# Side-chain replacements in a minibinder against a cyanobacterial addiction module antitoxin

Target, an addiction module antitoxin from Cyanophyceae: MVEIRFTEPFRKRIKKLAKRYRSIQKDIAPIIKQLQEGILIGEQITDIKATVFKVRAKNSDIPSGKSGGYRLIYQVISPTLILLLVIYAKSDQITISSTEIKRLIQETFNQ

Starting binder, 82 residues: DEEEEEEDEREFKEFARIVLAQLPPSERPKFLELLRRLKRASDEEEEEIAEEMQELAVRNGVQIADLFKFLVMFEIWKARRR

In silico complex, binder last:
Amino acid sequence: MVEIRFTEPFRKRIKKLAKRYRSIQKDIAPIIKQLQEGILIGEQITDIKATVFKVRAKNSDIPSGKSGGYRLIYQVISPTLILLLVIYAKSDQITISSTEIKRLIQETFNQ
Amino acid sequence: DEEEEEEDEREFKEFARIVLAQLPPSERPKFLELLRRLKRASDEEEEEIAEEMQELAVRNGVQIADLFKFLVMFEIWKARRR
């Protein structure tokens, strides 16, 4: 089992998204379970020194046939520790910059 | 709608029970205290309480997906009240 921790930026994003998308827990909880099992799903972001992945998840609350969904960014700290850094809906935000990801990593490191 | 608010409240309470069942009896009063504080918290206070709930869950081996579901359903219930 891998320890999963929610960072403050991640919690703030979830709070905001939950107000609009009531099914977010059903869409995201399976991803959290896969990560706890040690399955590093998604695509690694290679222009950052830290081990960071981006995962695409469906958004059950958007109309059928509309492209989009959630993007979840997580950092692998160790074989047994993963931090959830941020989540966003593609419909609200096209992408997140490497600068913002680096800032979130630095904030988490400063405890 | 009052019926929808009551259903949302039942749902987050159900996930709270699932989290409580994973805690040793000695830690359950702490989670219940955090829940009481959470229900009346400002947005800033919510973040502090959620962090405390996460620390409690992690140190006791709670399935973090269950805490996640609880936190989401709480926010949905809170948003409907407005």

The target site spans a strand and neighboring helices. Ile4, Phe6, Phe10, Ile14, Ile28 and Ile32 form a nonpolar patch, bordered by Gln25, Gln36 and the basic Arg5, Arg11, Lys15, Lys19 and Arg22. The binder meets it mainly through its third and fourth helices. All structures and binding outcomes here come from computation rather than experiment.

## Round 1. Position 64

With threonine in place of binder Ile64, binding should persist essentially unchanged. This fourth-helix residue still touches target Ile4 and Phe6 and trades Gln36 for Ile32, while binder Leu67 reaches target Phe6. Threonine's branched shape may preserve enough of the packing. The starting design is kept.

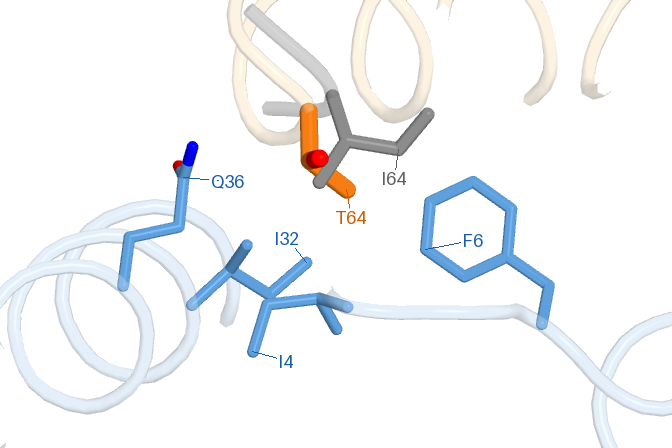
Threonine in place of binder Ile64 beside target Ile4, Phe6, Ile32 and Gln36, with the old side chain gray, the new one orange and target residues blue. These views use one predicted model apiece and draw its polar contacts as dashes; the text follows the consensus of the predictions, so the two can differ.

## Round 2. Positions 55 and 73

The predicted affinity conferred by aspartate in place of binder Glu55 and phenylalanine in place of Met73 exceeds that of the starting design. Asp55, on the third helix, keeps the salt bridge to target Arg5. Phe73, on the fourth, rests against target Gln25, which methionine only grazed. Binder Ile64 also gains contact with target Ile32 and a backbone hydrogen bond to Gln36. The added packing may explain the gain, but neither replacement is tested alone. Both are carried forward.

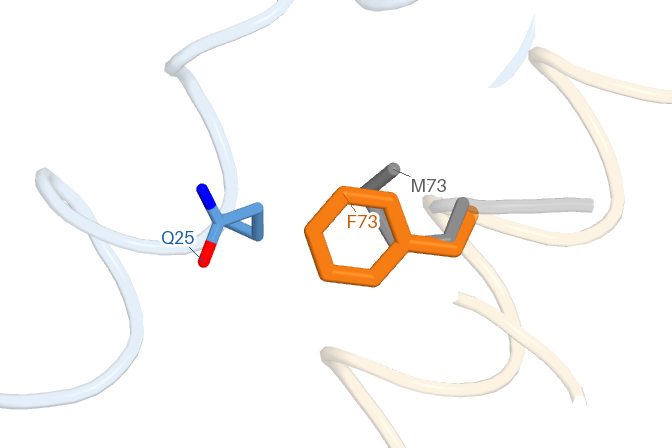
Phenylalanine in place of binder Met73, beside target Gln25.

## Round 3. Position 47

With aspartate in place of binder Glu47, predicted affinity is neither gained nor lost. Either acid on this third-helix site pairs with target Arg11 while lying near the like-charged Glu8, so the electrostatic balance probably changes little. Glu47 stays.

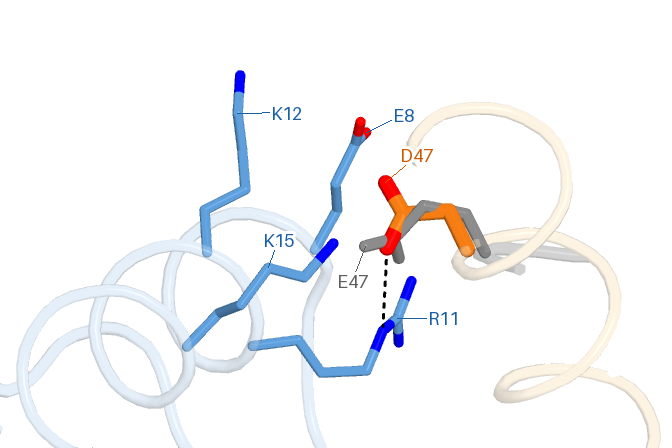
Aspartate in place of binder Glu47, near target Glu8, Arg11, Lys12 and Lys15.

## Round 4. Position 46

By the model's reckoning, the variant with tyrosine in place of binder Glu46 binds more weakly than the best design so far. The ring lies against target Lys15 but cannot reproduce glutamate's salt bridge, a likely cause of the decline. Binder Ile64 also loses target Ile32 and Gln36, and binder Leu71 loses target Phe6. Glu46 is retained.

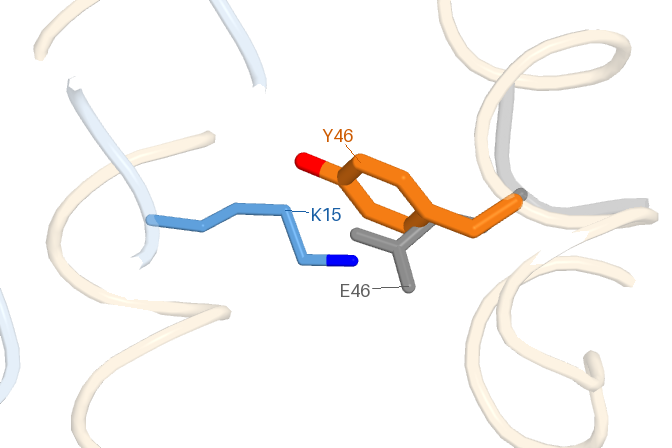
Tyrosine in place of binder Glu46, beside target Lys15.

## Round 5. Position 8

With phenylalanine in place of binder Asp8, binding should hold about steady. This first-helix position exchanges a salt bridge with target Arg22 for packing against it, and binder Glu4 takes over the pairing, perhaps compensating. The Ile64 and Leu71 contacts lost in round 4 disappear here too, which points to the Lys15 bridge as that round's real cost. Asp8 stays.

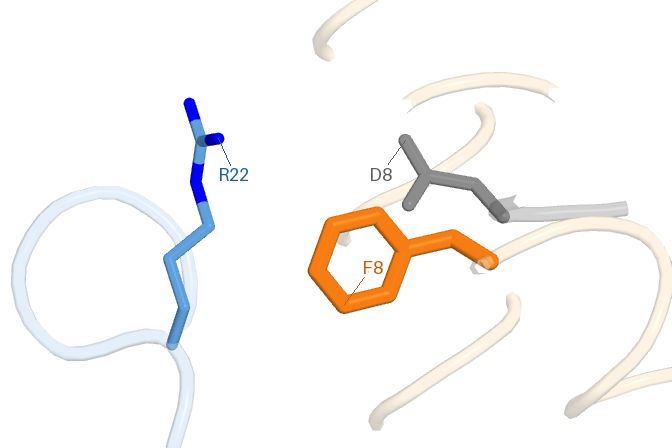
Phenylalanine in place of binder Asp8, beside target Arg22.

## Round 6. Positions 65 and 68

The computed affinity conferred by valine in place of binder Ala65 and tyrosine in place of Phe68 falls far below that of the best design so far. Phe68 projects from the fourth helix into the target's nonpolar patch. Tyrosine there loses target Phe10 and Ala29, and Val65 also loses Ala29. A hydroxyl may be costly to bury, or valine's bulk may push the helix away; the pair cannot separate these causes. Both are discarded.

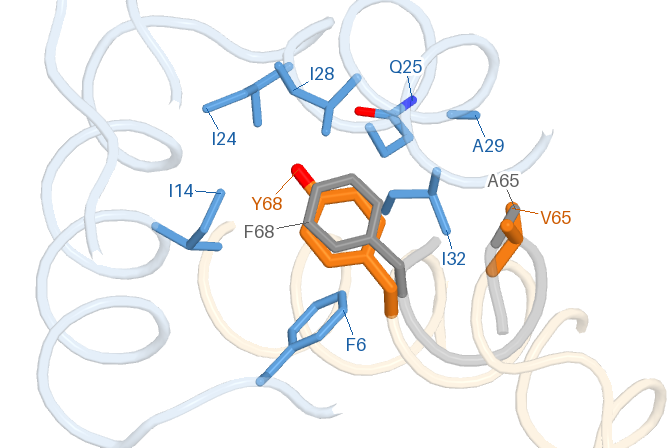
Tyrosine in place of binder Phe68 and valine in place of Ala65, near target Phe6, Ile14, Ile28 and Ile32.

## Round 7. Positions 68 and 76

With valine in place of binder Phe68 and leucine in place of Ile76, modelled affinity neither rises nor falls appreciably. Val68 reaches only target Phe6 and Ile32, while Leu76 keeps target Ala18 and Arg22. Binder Glu47 gains a salt bridge to target Lys15. Valine preserves nonpolar character, but the contacts do not readily explain why so much lost packing is tolerated. Neither replacement is adopted.

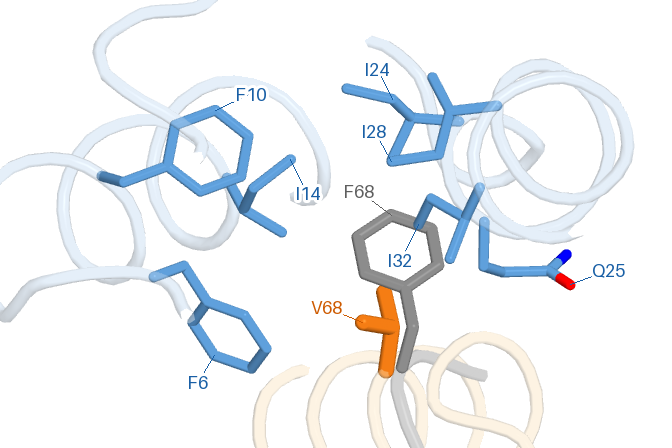
Valine in place of binder Phe68, near target Phe6, Phe10, Ile14 and Ile32.

## Round 8. Position 46

The model rates the variant with aspartate in place of binder Glu46 about as good a binder as the best design so far. The shorter acid still pairs with target Lys15. Set against tyrosine, this suggests that charge matters more here than reach. Glu46 remains.

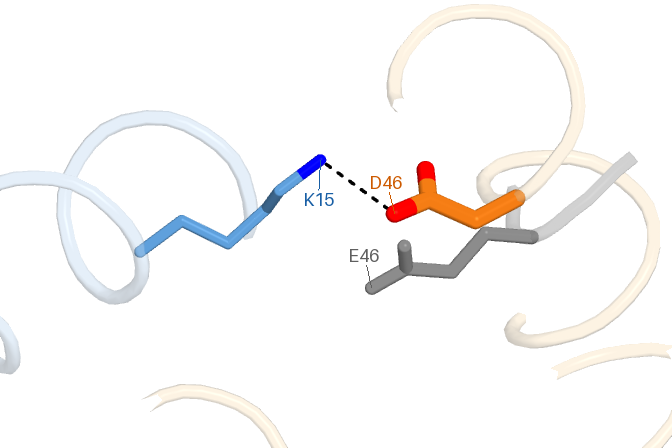
Aspartate in place of binder Glu46, beside target Lys15.

## Round 9. Position 68

With asparagine in place of binder Phe68, binding should weaken sharply. No reliable bound arrangement emerges, so new contacts cannot be assigned. Because the small valine is tolerated in round 7, a polar amide facing the nonpolar patch is a likelier cause than reduced size. Phe68 is kept.

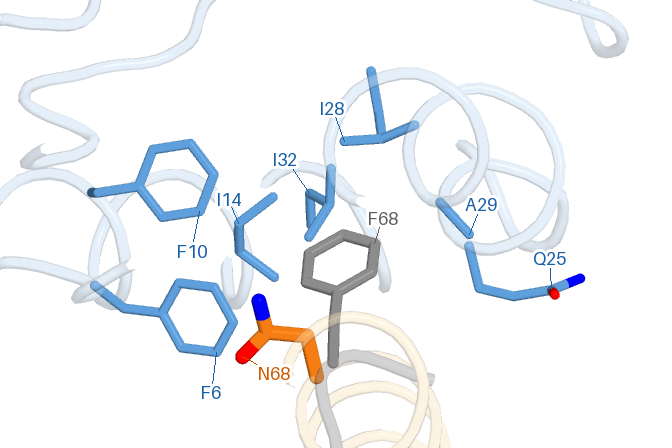
Asparagine in place of binder Phe68, laid onto the earlier design's pose near target Phe6, Phe10, Ile14 and Ile32.

## Round 10. Positions 47 and 75

The expected affinity conferred by glutamine in place of binder Glu47 and aspartate in place of Glu75 roughly equals that of the best design so far. Neutral Gln47 touches target Glu8 without charge repulsion, but binder positions 47 and 51 both lose their bridges to target Arg11. Asp75 forms a new one while staying against target Lys15, so the changes may cancel. Neither is carried forward.

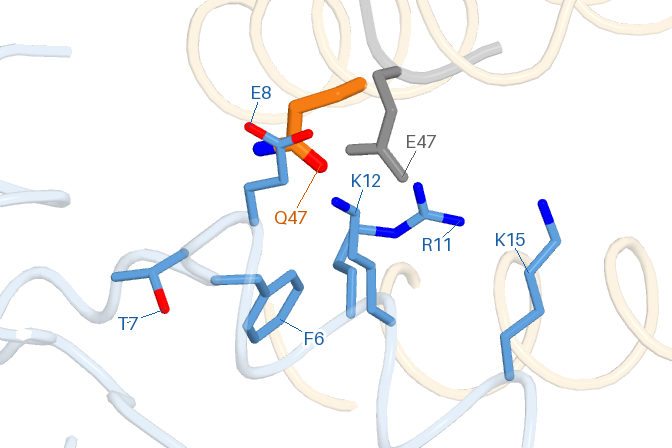
Glutamine in place of binder Glu47, near target Glu8, Arg11, Lys12 and Lys15.

## Round 11. Position 75

With tryptophan in place of binder Glu75, predicted affinity toward the target is gained. Glutamate at this fourth-helix site touches only target Lys15, whereas the indole spans Arg11, Ile14 and Lys15. The broad ring probably suits isoleucine and the aliphatic stems of the basic residues. The gain comes even though binder Phe68 loses target Phe10 and binder Ile64 loses target Ile32 and Gln36. Trp75 is adopted.

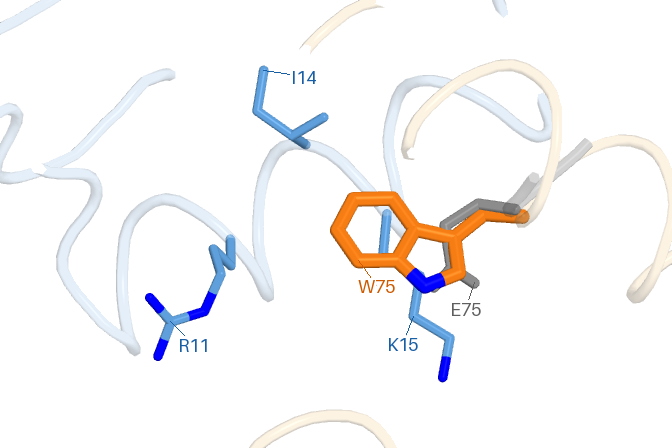
Tryptophan in place of binder Glu75, beside target Arg11, Ile14 and Lys15.

## Round 12. Positions 50 and 64

By the model's reckoning, valine in place of binder Ala50 and methionine in place of Ile64 make a stronger binder than the best design so far. Val50, on the third helix, presses on target Arg11, which alanine scarcely reached. Flexible Met64 keeps target Ile4 and Phe6 and adds packing and a backbone hydrogen bond with Gln36. The backbone of binder Val62 also bonds to that glutamine, and binder Phe68 regains target Phe10. Either replacement could underlie the apparently closer fit, and both are kept.

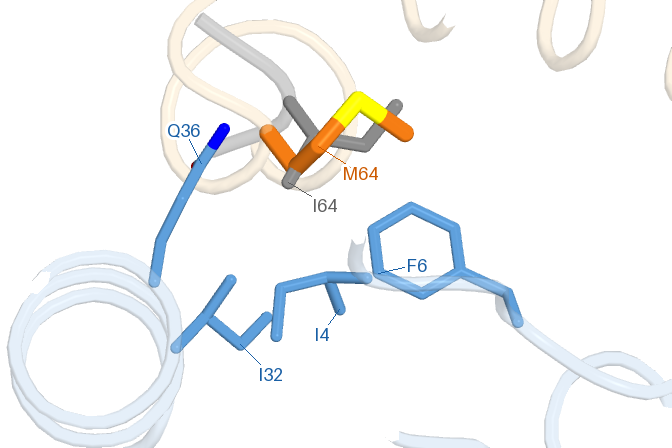
Methionine in place of binder Ile64, beside target Ile4, Phe6, Ile32 and Gln36.

## Round 13. Position 64

With arginine in place of binder Met64, binding should weaken greatly. The model finds no dependable complex. Isoleucine, threonine and methionine are all accommodated here, so a long, charged side chain probably fits poorly against target Ile4 and Phe6. Met64 stays.

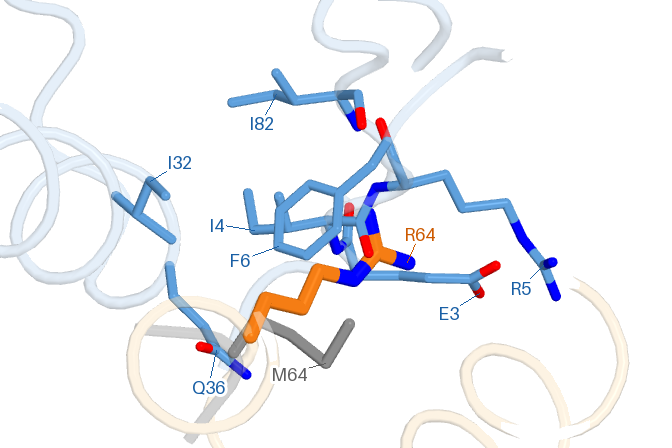
Arginine in place of binder Met64, laid onto the earlier design's pose near target Ile4, Phe6, Ile32 and Gln36.

## Round 14. Positions 46 and 71

The predicted affinity conferred by arginine in place of binder Glu46 and alanine in place of Leu71 trails far behind that of the best design so far. The variant cannot be placed on the target with confidence. Arginine would confront target Lys15 with a like charge, and alanine would likely give up leucine's contact with target Phe6. Either or both could be responsible, and neither is kept.

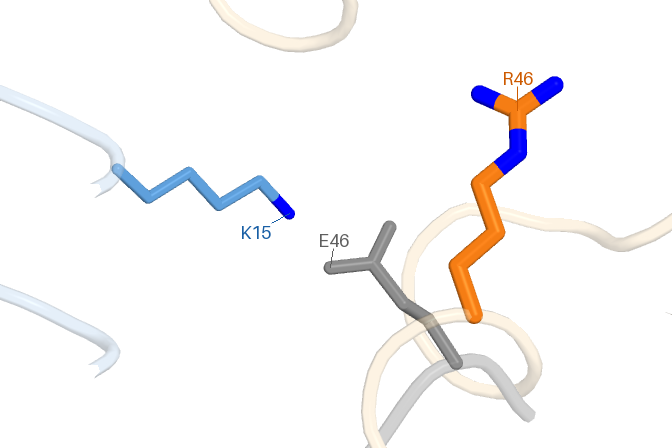
Arginine in place of binder Glu46, laid onto the earlier design's pose near target Lys15.

## Round 15. Positions 8 and 51

With glutamate in place of binder Asp8 and aspartate in place of Glu51, computed affinity is neither gained nor lost. Their respective salt bridges to target Arg22 and Arg11 survive, although Asp51 no longer lies along Arg11. Acid length appears to matter little, and the design is left unchanged.

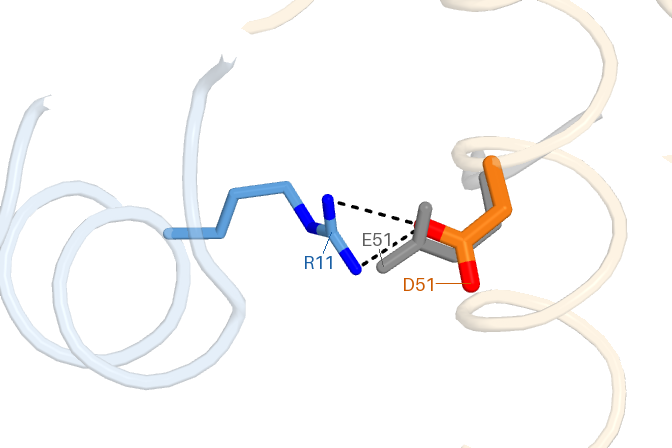
Aspartate in place of binder Glu51, beside target Arg11.

## Round 16. Positions 47 and 51

In the model, the variant with aspartate in place of binder Glu47 and valine in place of Glu51 binds about as well as the best design so far. Val51 forfeits the bridge to target Arg11 and hardly reaches it, and binder Val50 also loses that contact. Asp47 still pairs with the arginine, suggesting that one acidic partner suffices. Neither replacement is adopted.

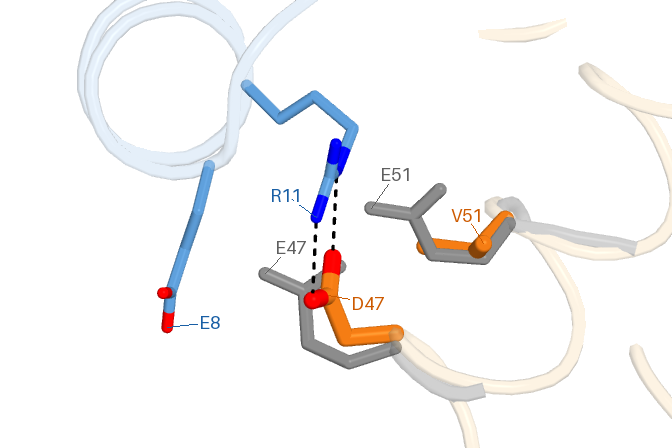
Aspartate in place of binder Glu47 and valine in place of Glu51, near target Glu8 and Arg11.

## Round 17. Positions 69 and 75

With arginine in place of binder Lys69 and phenylalanine in place of Trp75, binding should remain much the same. Arg69 stays against target Gln25 and Ala29 and adds a hydrogen bond to Gln25. Phe75 covers target Ile14 and Lys15 but misses Arg11. The smaller ring may suffice, or the new bond may offset a loss. Lys69 and Trp75 remain.

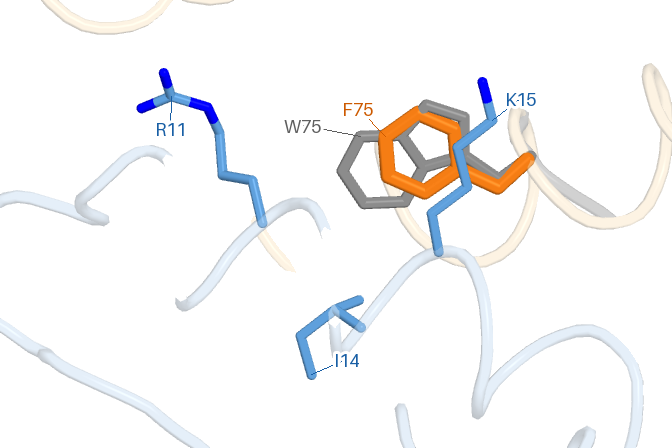
Phenylalanine in place of binder Trp75, beside target Arg11, Ile14 and Lys15.

## Final design and target preferences

The best design overall, from round 12: DEEEEEEDEREFKEFARIVLAQLPPSERPKFLELLRRLKRASDEEEEEIVEEMQDLAVRNGVQMADLFKFLVFFWIWKARRR

It differs from the start by Val50, Asp55, Met64, Phe73 and Trp75, and is predicted to bind far better, with a confidently modelled interface.

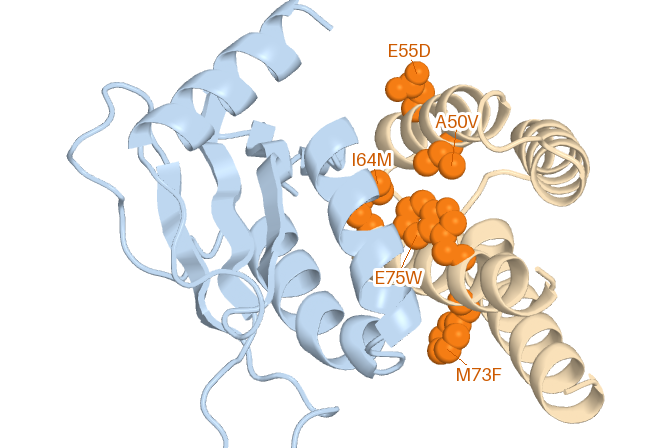
The final complex, with the target pale blue, the binder pale orange and side chains that differ from the start as orange spheres.

The predictions favor a nonpolar face on the binder's fourth helix, with Met64, Phe68 and Leu71 gathered around target Phe6. An aromatic ring at binder position 75, over target Ile14 and Lys15, has the clearest support, since tryptophan there improves predicted binding on its own. Binder Val50, Asp55, Met64 and Phe73 are supported only as members of pairs.

At the rim, the predictions favor acids facing the target's basic residues, particularly glutamate or aspartate at binder position 46 opposite target Lys15. Binder positions 8, 47 and 51 are more permissive, perhaps because neighboring acids can stand in. The replacements to avoid are arginine at 64, asparagine at 68 and tyrosine at 46, along with the pairs Val65 with Tyr68 and Arg46 with Ala71.